Side-chain swaps in a nanobody against a bacterial S-adenosylmethionine tRNA ribosyltransferase

An aspartate at the end of a helix, with arginines close on either side, marked the binding site on the target, a bacterial S-adenosylmethionine tRNA ribosyltransferase. All structures and binding effects here were computed rather than measured.

Target sequence, possibly a single domain: MSIPACANAVTTPSRSEIAQEIARQLSARGPGKSICPSEVARVLADDWRGLMDEVRAAAGEMMRDGRLRVTQGDADVDPEEASGPIRLRLPQDERRP

Starting nanobody, numbered sequentially rather than by an antibody scheme: QVQLVESGGGVVQPGRSLRLSCAASGFEGFPYGMGWYRQAPGKQRELVASINVNFGRIYYADSVKGRFTISRDNSKNTMYLQMNSLKPEDTAVYYCAKRWWGDRGTPDAVWGQGTQVTVSS

Here is the predicted structure of the unmutated complex.
């Protein structure tokens, strides 16, 4: 009980930590590939289903910053409003020229 | 190589308008999306508006919706922010930016130098 800070809310990753994991997985997957939000949640939490709304929120912030494209089929969607499976992907201009 | 330069800031009375410009150079083709950010004293930098050119998506922060309009002139490689009905709360340094995730997922960005907007009576 003497180190509560070491237990540091590992139950709820921060928005920034979620954004970093999204970026890490997309970079590792390679150009032109996509991931689903559950792939991010499963890395960050044992109860990954409970994290899904936060993953979608982080994706929305990244999308609004122009750093992420979110799709459902061929359509760009808002990850916080769309129902059903979505794909996260890097935009076409994903690297500095 | 890539560069963003803001202009158009100034000191104005409440209710007046300003138009900010962000001239972009050094990009290959048109960036997917760019945004205007602002930072008021003692506050974190916040996204004010963004435009994702390829898909026509435009975002505004709630605090500026209906008063600010983002636009882009592709022939001039310039993004604009028309700021109407300015309030003292809009006082901030305004930046334009293009942000990426760099190689291996490391954040990357190009920011302009910033332009001061001061709204006071």
């Amino acid at each position: 009980m003497s180190i509560p800070a070491c237990a540091n809310a590992v139950t709820t990753p921060s928005r920034s930590e979620i954004a970093q994991e999204i970026a890490r997985q997309l970079s590792a997957r390679g150009p032109g590939k996509s991931i689903c939000p559950s792939e991010v949640a499963r890395v960050l939490a044992d109860d990954w289903r409970g994290l899904m709304d936060e993953v979608r929120a982080a994706a929305g912030e990244m999308m609004r910053d122009g750093r992420l494209r979110v799709t459902q089929g061929d359509a760009d969607v808002d990850p916080e409003e769309a129902s059903g499976p979505i794909r996260l992907r890097l935009p076409q201009d994903e690297r500095r020229p | 190589q890539v560069q963003l330069v803001e202009s158009g800031g100034g000191v104005v009375q409440p209710g007046r308008s300003l138009r900010l410009s962000c001239a972009a150079s050094g990009f290959e083709g048109f960036p997917y999306g760019m945004g205007w950010y602002r930072q008021a004293p003692g506050k974190q930098r916040e996204l004010v508006a963004s435009i994702n050119v390829n898909f026509g998506r435009i975002y505004y922060a709630d605090s500026v919706k209906g008063r600010f309009t983002i636009s882009r002139d592709n022939s001039k490689n310039t993004m604009y922010l028309q700021m109407n009905s300015l309030k003292p709360e809009d006082t901030a340094v305004y930046y334009c930016a293009k942000r990426w995730w760099g190689d291996r997922g490391t954040p990357d960005a190009v920011w302009g130098q910033g332009t001061q907007v001061t709204v006071s009576s």

Each step was built on and compared with the incumbent, the best design so far.

Step 1 was W100->Y in CDR3, where the tryptophan lay against target E94, R95 and R96. Predicted binding strength for the variant seemed lower than for the incumbent. No reliable pose emerged, but the smaller ring may have covered less of these long side chains in the target's tail.

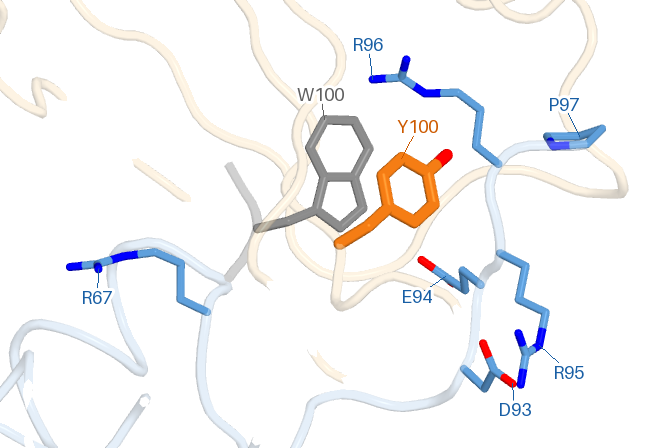
W100->Y near target E94, R95 and R96, with the old side chain gray, the new one orange and target residues blue. Throughout, dashed lines are the polar contacts of just the one model drawn; the text counts only contacts that most of the models share.

Step 2, G105->L, replaced a CDR3 glycine that only grazed target Q20, A23 and S27. It was flagged as probably looser than the incumbent in the prediction. The binder's placement was uncertain; perhaps leucine found too little room beside that helix.

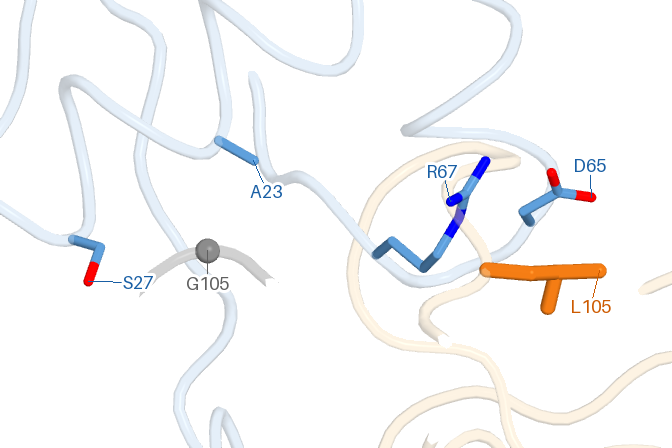
G105->L laid onto the earlier pose, near target A23 and S27.

Step 3 made V110->Y, at a CDR3 position in faint contact with target R96. With this swap, the binder was predicted to hold the target more loosely. No dependable pose was available, and the old contact did not explain the loss.

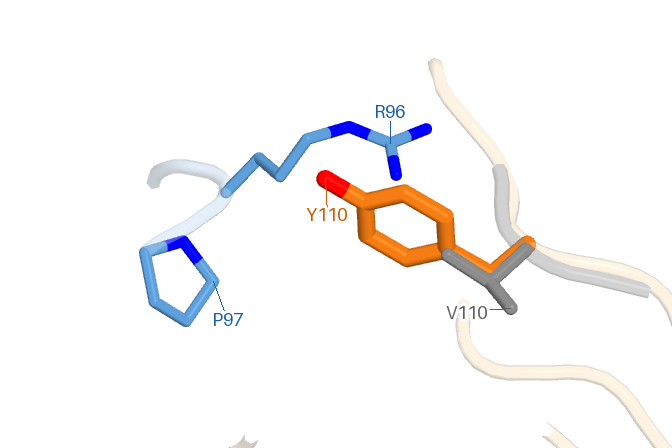
V110->Y laid onto the earlier pose, near target R96 and P97.

Step 4 was S50->D in CDR2, where the serine hydrogen-bonded to the backbone of target R64. Computed binding strength came out below the incumbent's, with no settled pose. Aspartate normally cannot donate a side-chain hydrogen bond, and its charge may have been unwelcome near target D65.

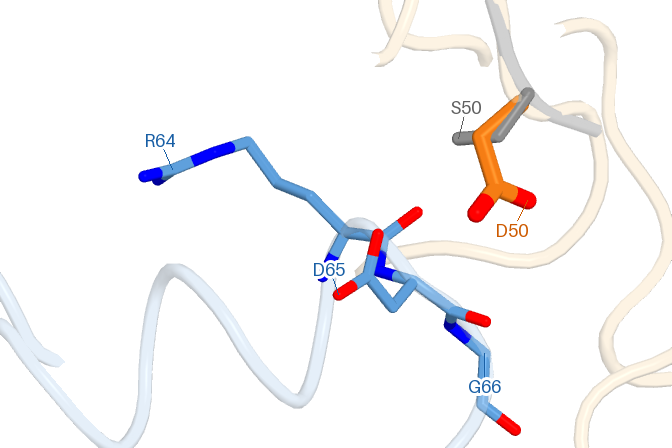
S50->D laid onto the earlier pose, near target R64, D65 and G66.

Step 5, W101->R, changed a CDR3 tryptophan resting on target A19, A23, M62 and R67. The prediction flagged it as probably looser than the incumbent. The new contacts were unresolved, but a flexible cation plausibly suited this partly nonpolar, partly positive patch less well than a broad ring.

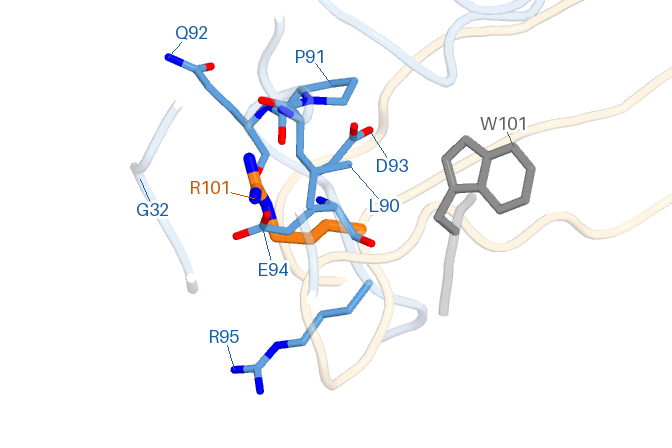
W101->R laid onto the earlier pose, with target G32 and L90 through R95.

Step 6 tried S50->W, again replacing the serine bonded to the target's R64 backbone. This binder was expected to bind more loosely and could not be placed with confidence. Together with the aspartate result, that suggested a preference for a small, neutral hydrogen-bond donor.

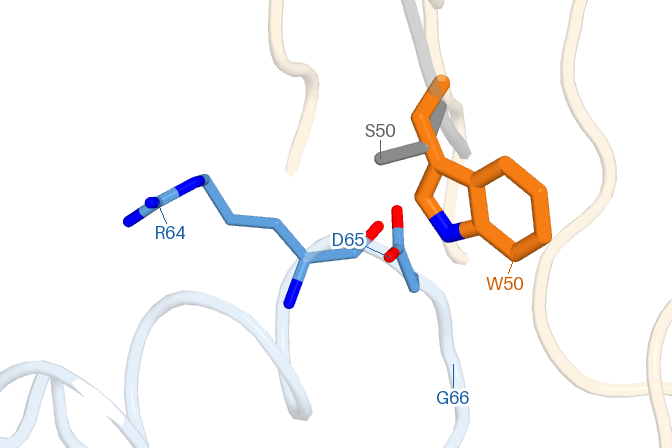
S50->W near target R64, D65 and G66.

Step 7 was N52->R, at a CDR2 asparagine that just brushed target M63. Modelled binding strength fell below that of the incumbent, still the starting design. With no trustworthy pose, crowding or repulsion from target R69 could only be guessed at.

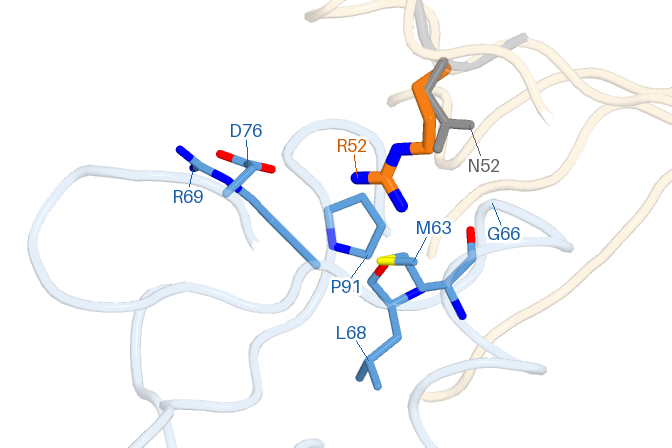
N52->R laid onto the earlier pose, near target M63, R69 and D76.

Step 8 combined G33->I + F55->L + R104->G. In CDR1, G33 had no steady contact; in CDR2, F55 lay on target R69 and D76; in CDR3, the R104 backbone hydrogen-bonded to target S27. The prediction flagged the set as probably far tighter, and it became the incumbent.

I33 now rested on target G66, L55 sat against target M63, D76 and V77, and G104 kept the backbone bond. Elsewhere, binder Y37 added packing and a hydrogen bond to the backbone of target D65, binder R57 formed a salt bridge with target D78, and binder V2 left target P97. The aliphatic side chains may have seated the binder more closely, though no swap could be credited alone.

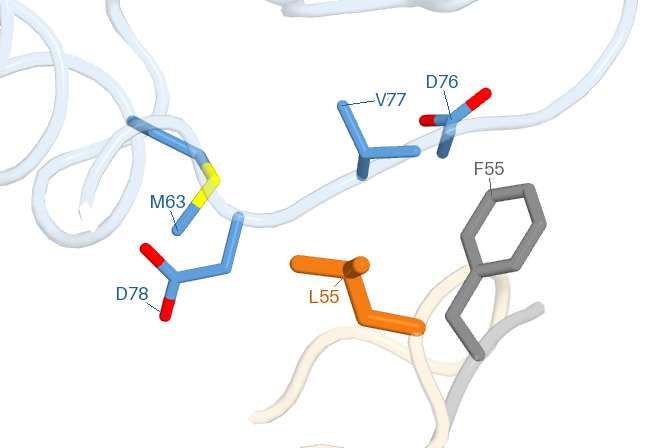
F55->L near target M63, D76, V77 and D78, with the old binder laid onto the new pose.

Step 9, Y59->L, replaced a CDR2 tyrosine lying against target R64. With leucine there, the binder was predicted to bind far more loosely, and its position was unclear. A flat ring can stack along an arginine, which branched leucine probably could not imitate.

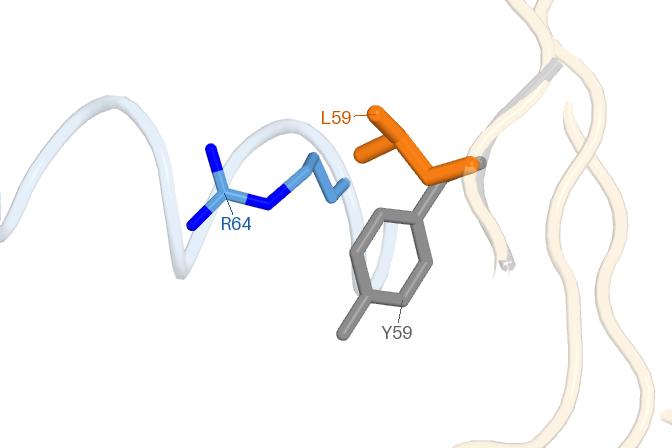
Y59->L laid onto the earlier pose, beside target R64.

Step 10 was R99->D in CDR3. The arginine formed a salt bridge with target D65 and pressed against both it and the like-charged R67. Predicted binding strength seemed far lower than for the incumbent. No credible pose resulted. Reversing the charge likely turned attraction to D65 into repulsion, outweighing any relief near R67.

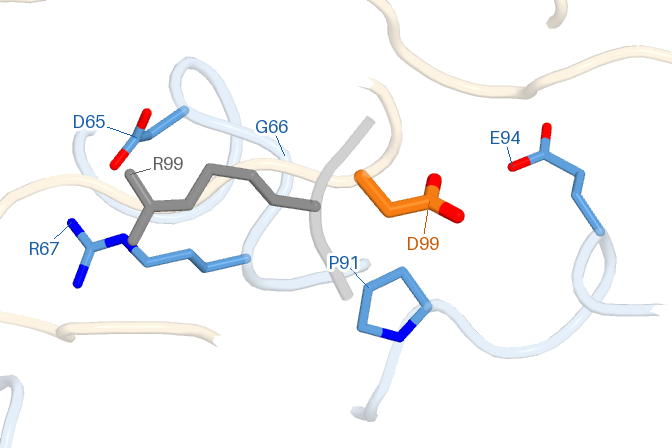
R99->D laid onto the earlier pose, near target D65, G66 and R67.

Step 11 joined R57->K + R99->V + W100->Y. R57 had salt bridges to target D78 and E81, R99 paired with target D65, and W100 leaned on target R95. The set was flagged as probably far looser in the prediction, without a clear pose. Valine could not keep the D65 salt bridge, a plausible cause, but the effects of the swaps could not be separated.

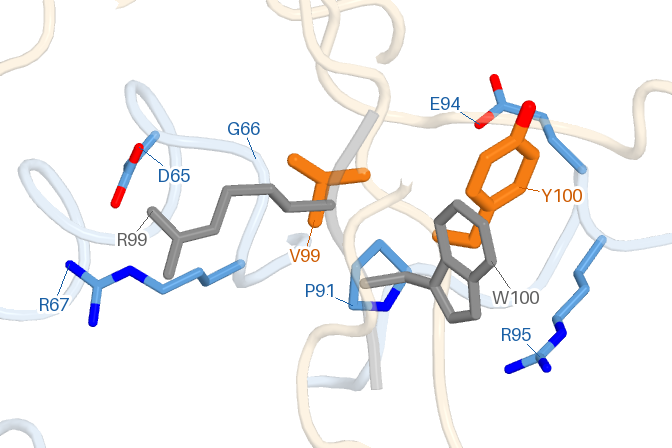
R99->V + W100->Y laid onto the earlier pose, near target D65, R67 and R95.

Step 12 made G26->W + Y32->H + R57->H. In CDR1, G26 skimmed target R96 and Y32 lay on target P91 and D93, while R57 in CDR2 paired with target D78 and E81. This binder was expected to hold the target far more loosely. Its contacts were undetermined. Shorter, mostly neutral histidine may have given up the salt bridges of R57, though either CDR1 swap could also have contributed.

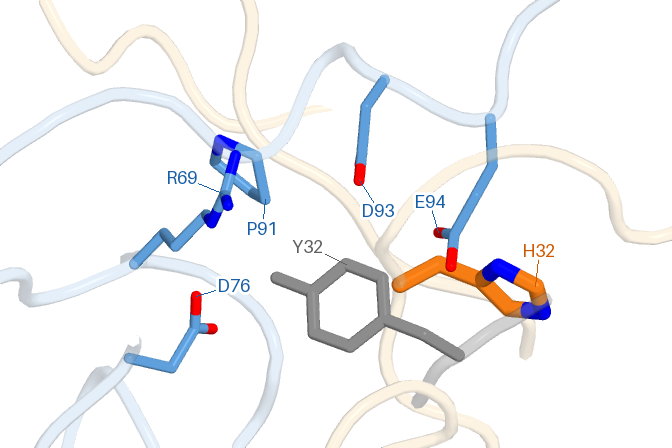
Y32->H laid onto the earlier pose, near target P91, D93 and E94.

Step 13 was Y32->K alone, removing the ring that touched target P91 and D93. Computed binding strength was lower than for the incumbent. The lysine found no steady partner, despite the acidic residues nearby. Binder Y37 lost its bond to the target's D65 backbone and binder R57 its bridge to target D78, while binder V2 regained target P97. The ring had perhaps helped position the wider interface.

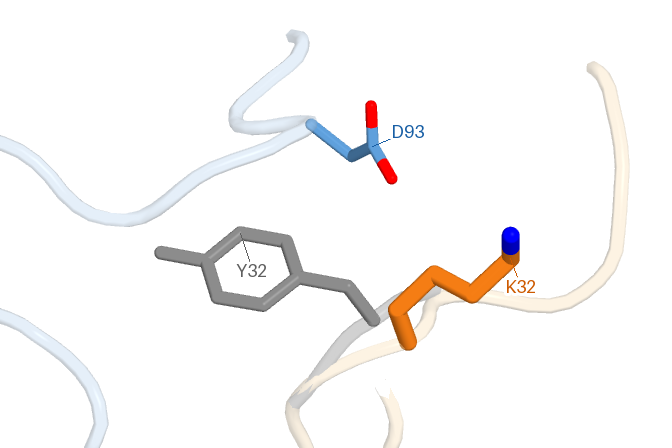
Y32->K near target D93, with the old binder laid onto the new pose.

Step 14, Y32->V, put a small nonpolar residue in place of the same tyrosine on target P91 and D93. The prediction flagged it as probably far looser than the incumbent and gave no firm pose. Neither lysine nor valine had matched tyrosine, suggesting that the ring's reach and flat face mattered.

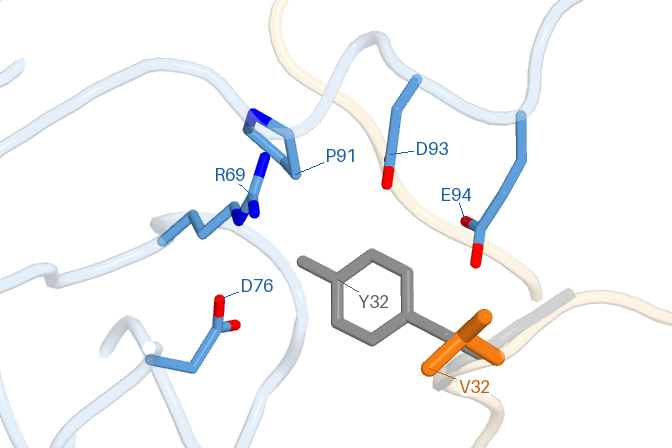
Y32->V laid onto the earlier pose, near target P91, D93 and E94.

Step 15 was I58->A, at a CDR2 residue with no lasting target contact. With this swap, the binder was predicted to bind more tightly, and it became the incumbent. Alanine made no steady contact either, so the contacts left the gain unexplained. An indirect effect on its binder neighbours, R57 and Y59, was possible.

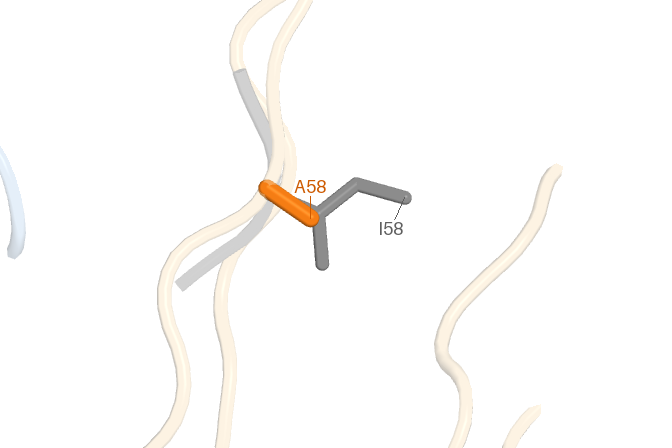
I58->A, with no target residue close enough to be drawn.

Step 16 combined I33->L + R99->D + V110->I. I33 rested on target G66, R99 bridged to target D65 beside R67, and V110 lightly touched target R96. Modelled binding strength seemed far lower than for the incumbent, and the pose was unreliable. R99->D had been very costly alone and might have sufficed here, so the conservative swaps could not be judged.

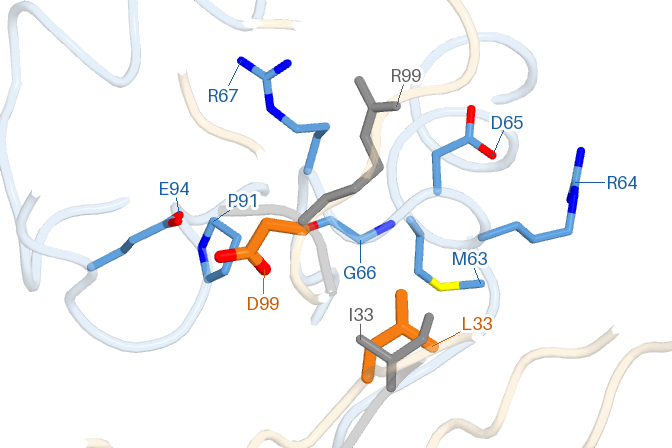
R99->D + I33->L near target D65, G66 and R67.

Step 17 was E28->I, at a CDR1 glutamate without a steady target partner. It was flagged as probably tighter in the prediction and became the incumbent. I28 lay against target R95, R96 and P97 and made a backbone-to-backbone hydrogen bond with target E94. Binder V2 and F27 gained contact with target R95, and the binder's Y32 backbone bonded to target E94, while binder W100 let go of target R96. Isoleucine may have offered the tail a nonpolar surface to settle on, while removing a like charge near E94.

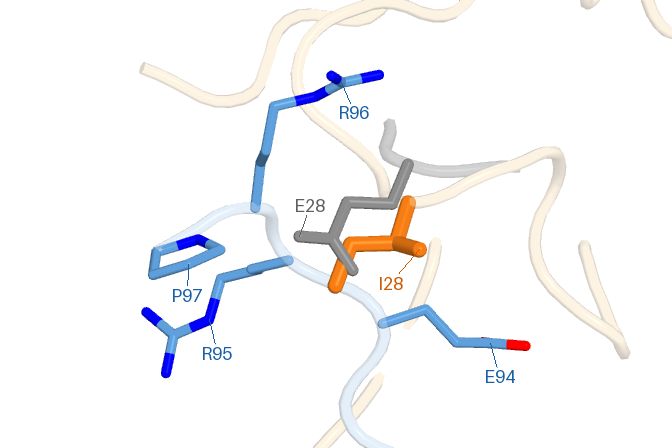
E28->I near target E94, R95, R96 and P97.

The best design overall carried E28->I + G33->I + F55->L + I58->A + R104->G. It was predicted to bind far more tightly than the start, with a confidently modelled interface.

Final sequence: QVQLVESGGGVVQPGRSLRLSCAASGFIGFPYIMGWYRQAPGKQRELVASINVNLGRAYYADSVKGRFTISRDNSKNTMYLQMNSLKPEDTAVYYCAKRWWGDGGTPDAVWGQGTQVTVSS

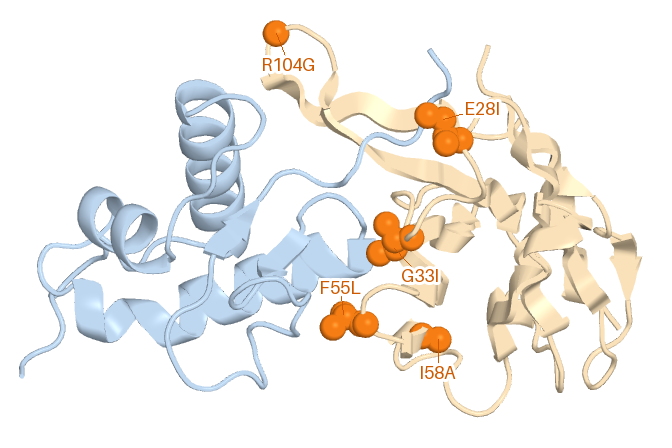
The whole final complex, with the target pale blue, the binder pale orange and side chains that differ from the start as orange spheres.

Around the target's R64 to R67 stretch, the predictions favored a binder with arginine at 99 to pair with D65, an aromatic ring at 59 against R64, and a small hydrogen-bond donor at 50. Binder Y37 also bonded to D65 but was never varied. Along the target's tail they favored tyrosine at 32, tryptophan at 100 and isoleucine at 28, so even this highly charged stretch seemed to reward packing and backbone bonds.

Tryptophan was preferred to arginine at binder position 101, and alanine to isoleucine at 58. Aliphatic residues at 33 and 55 and glycine at 104 were supported only as a group, and binder R57, paired with target D78 and E81, was never changed alone. The predictions argued against acidic residues at 50 or 99 near target D65, against the bulky replacements tried at 50, 52, 105 and 110, and against giving up the rings at 32, 59 and 101.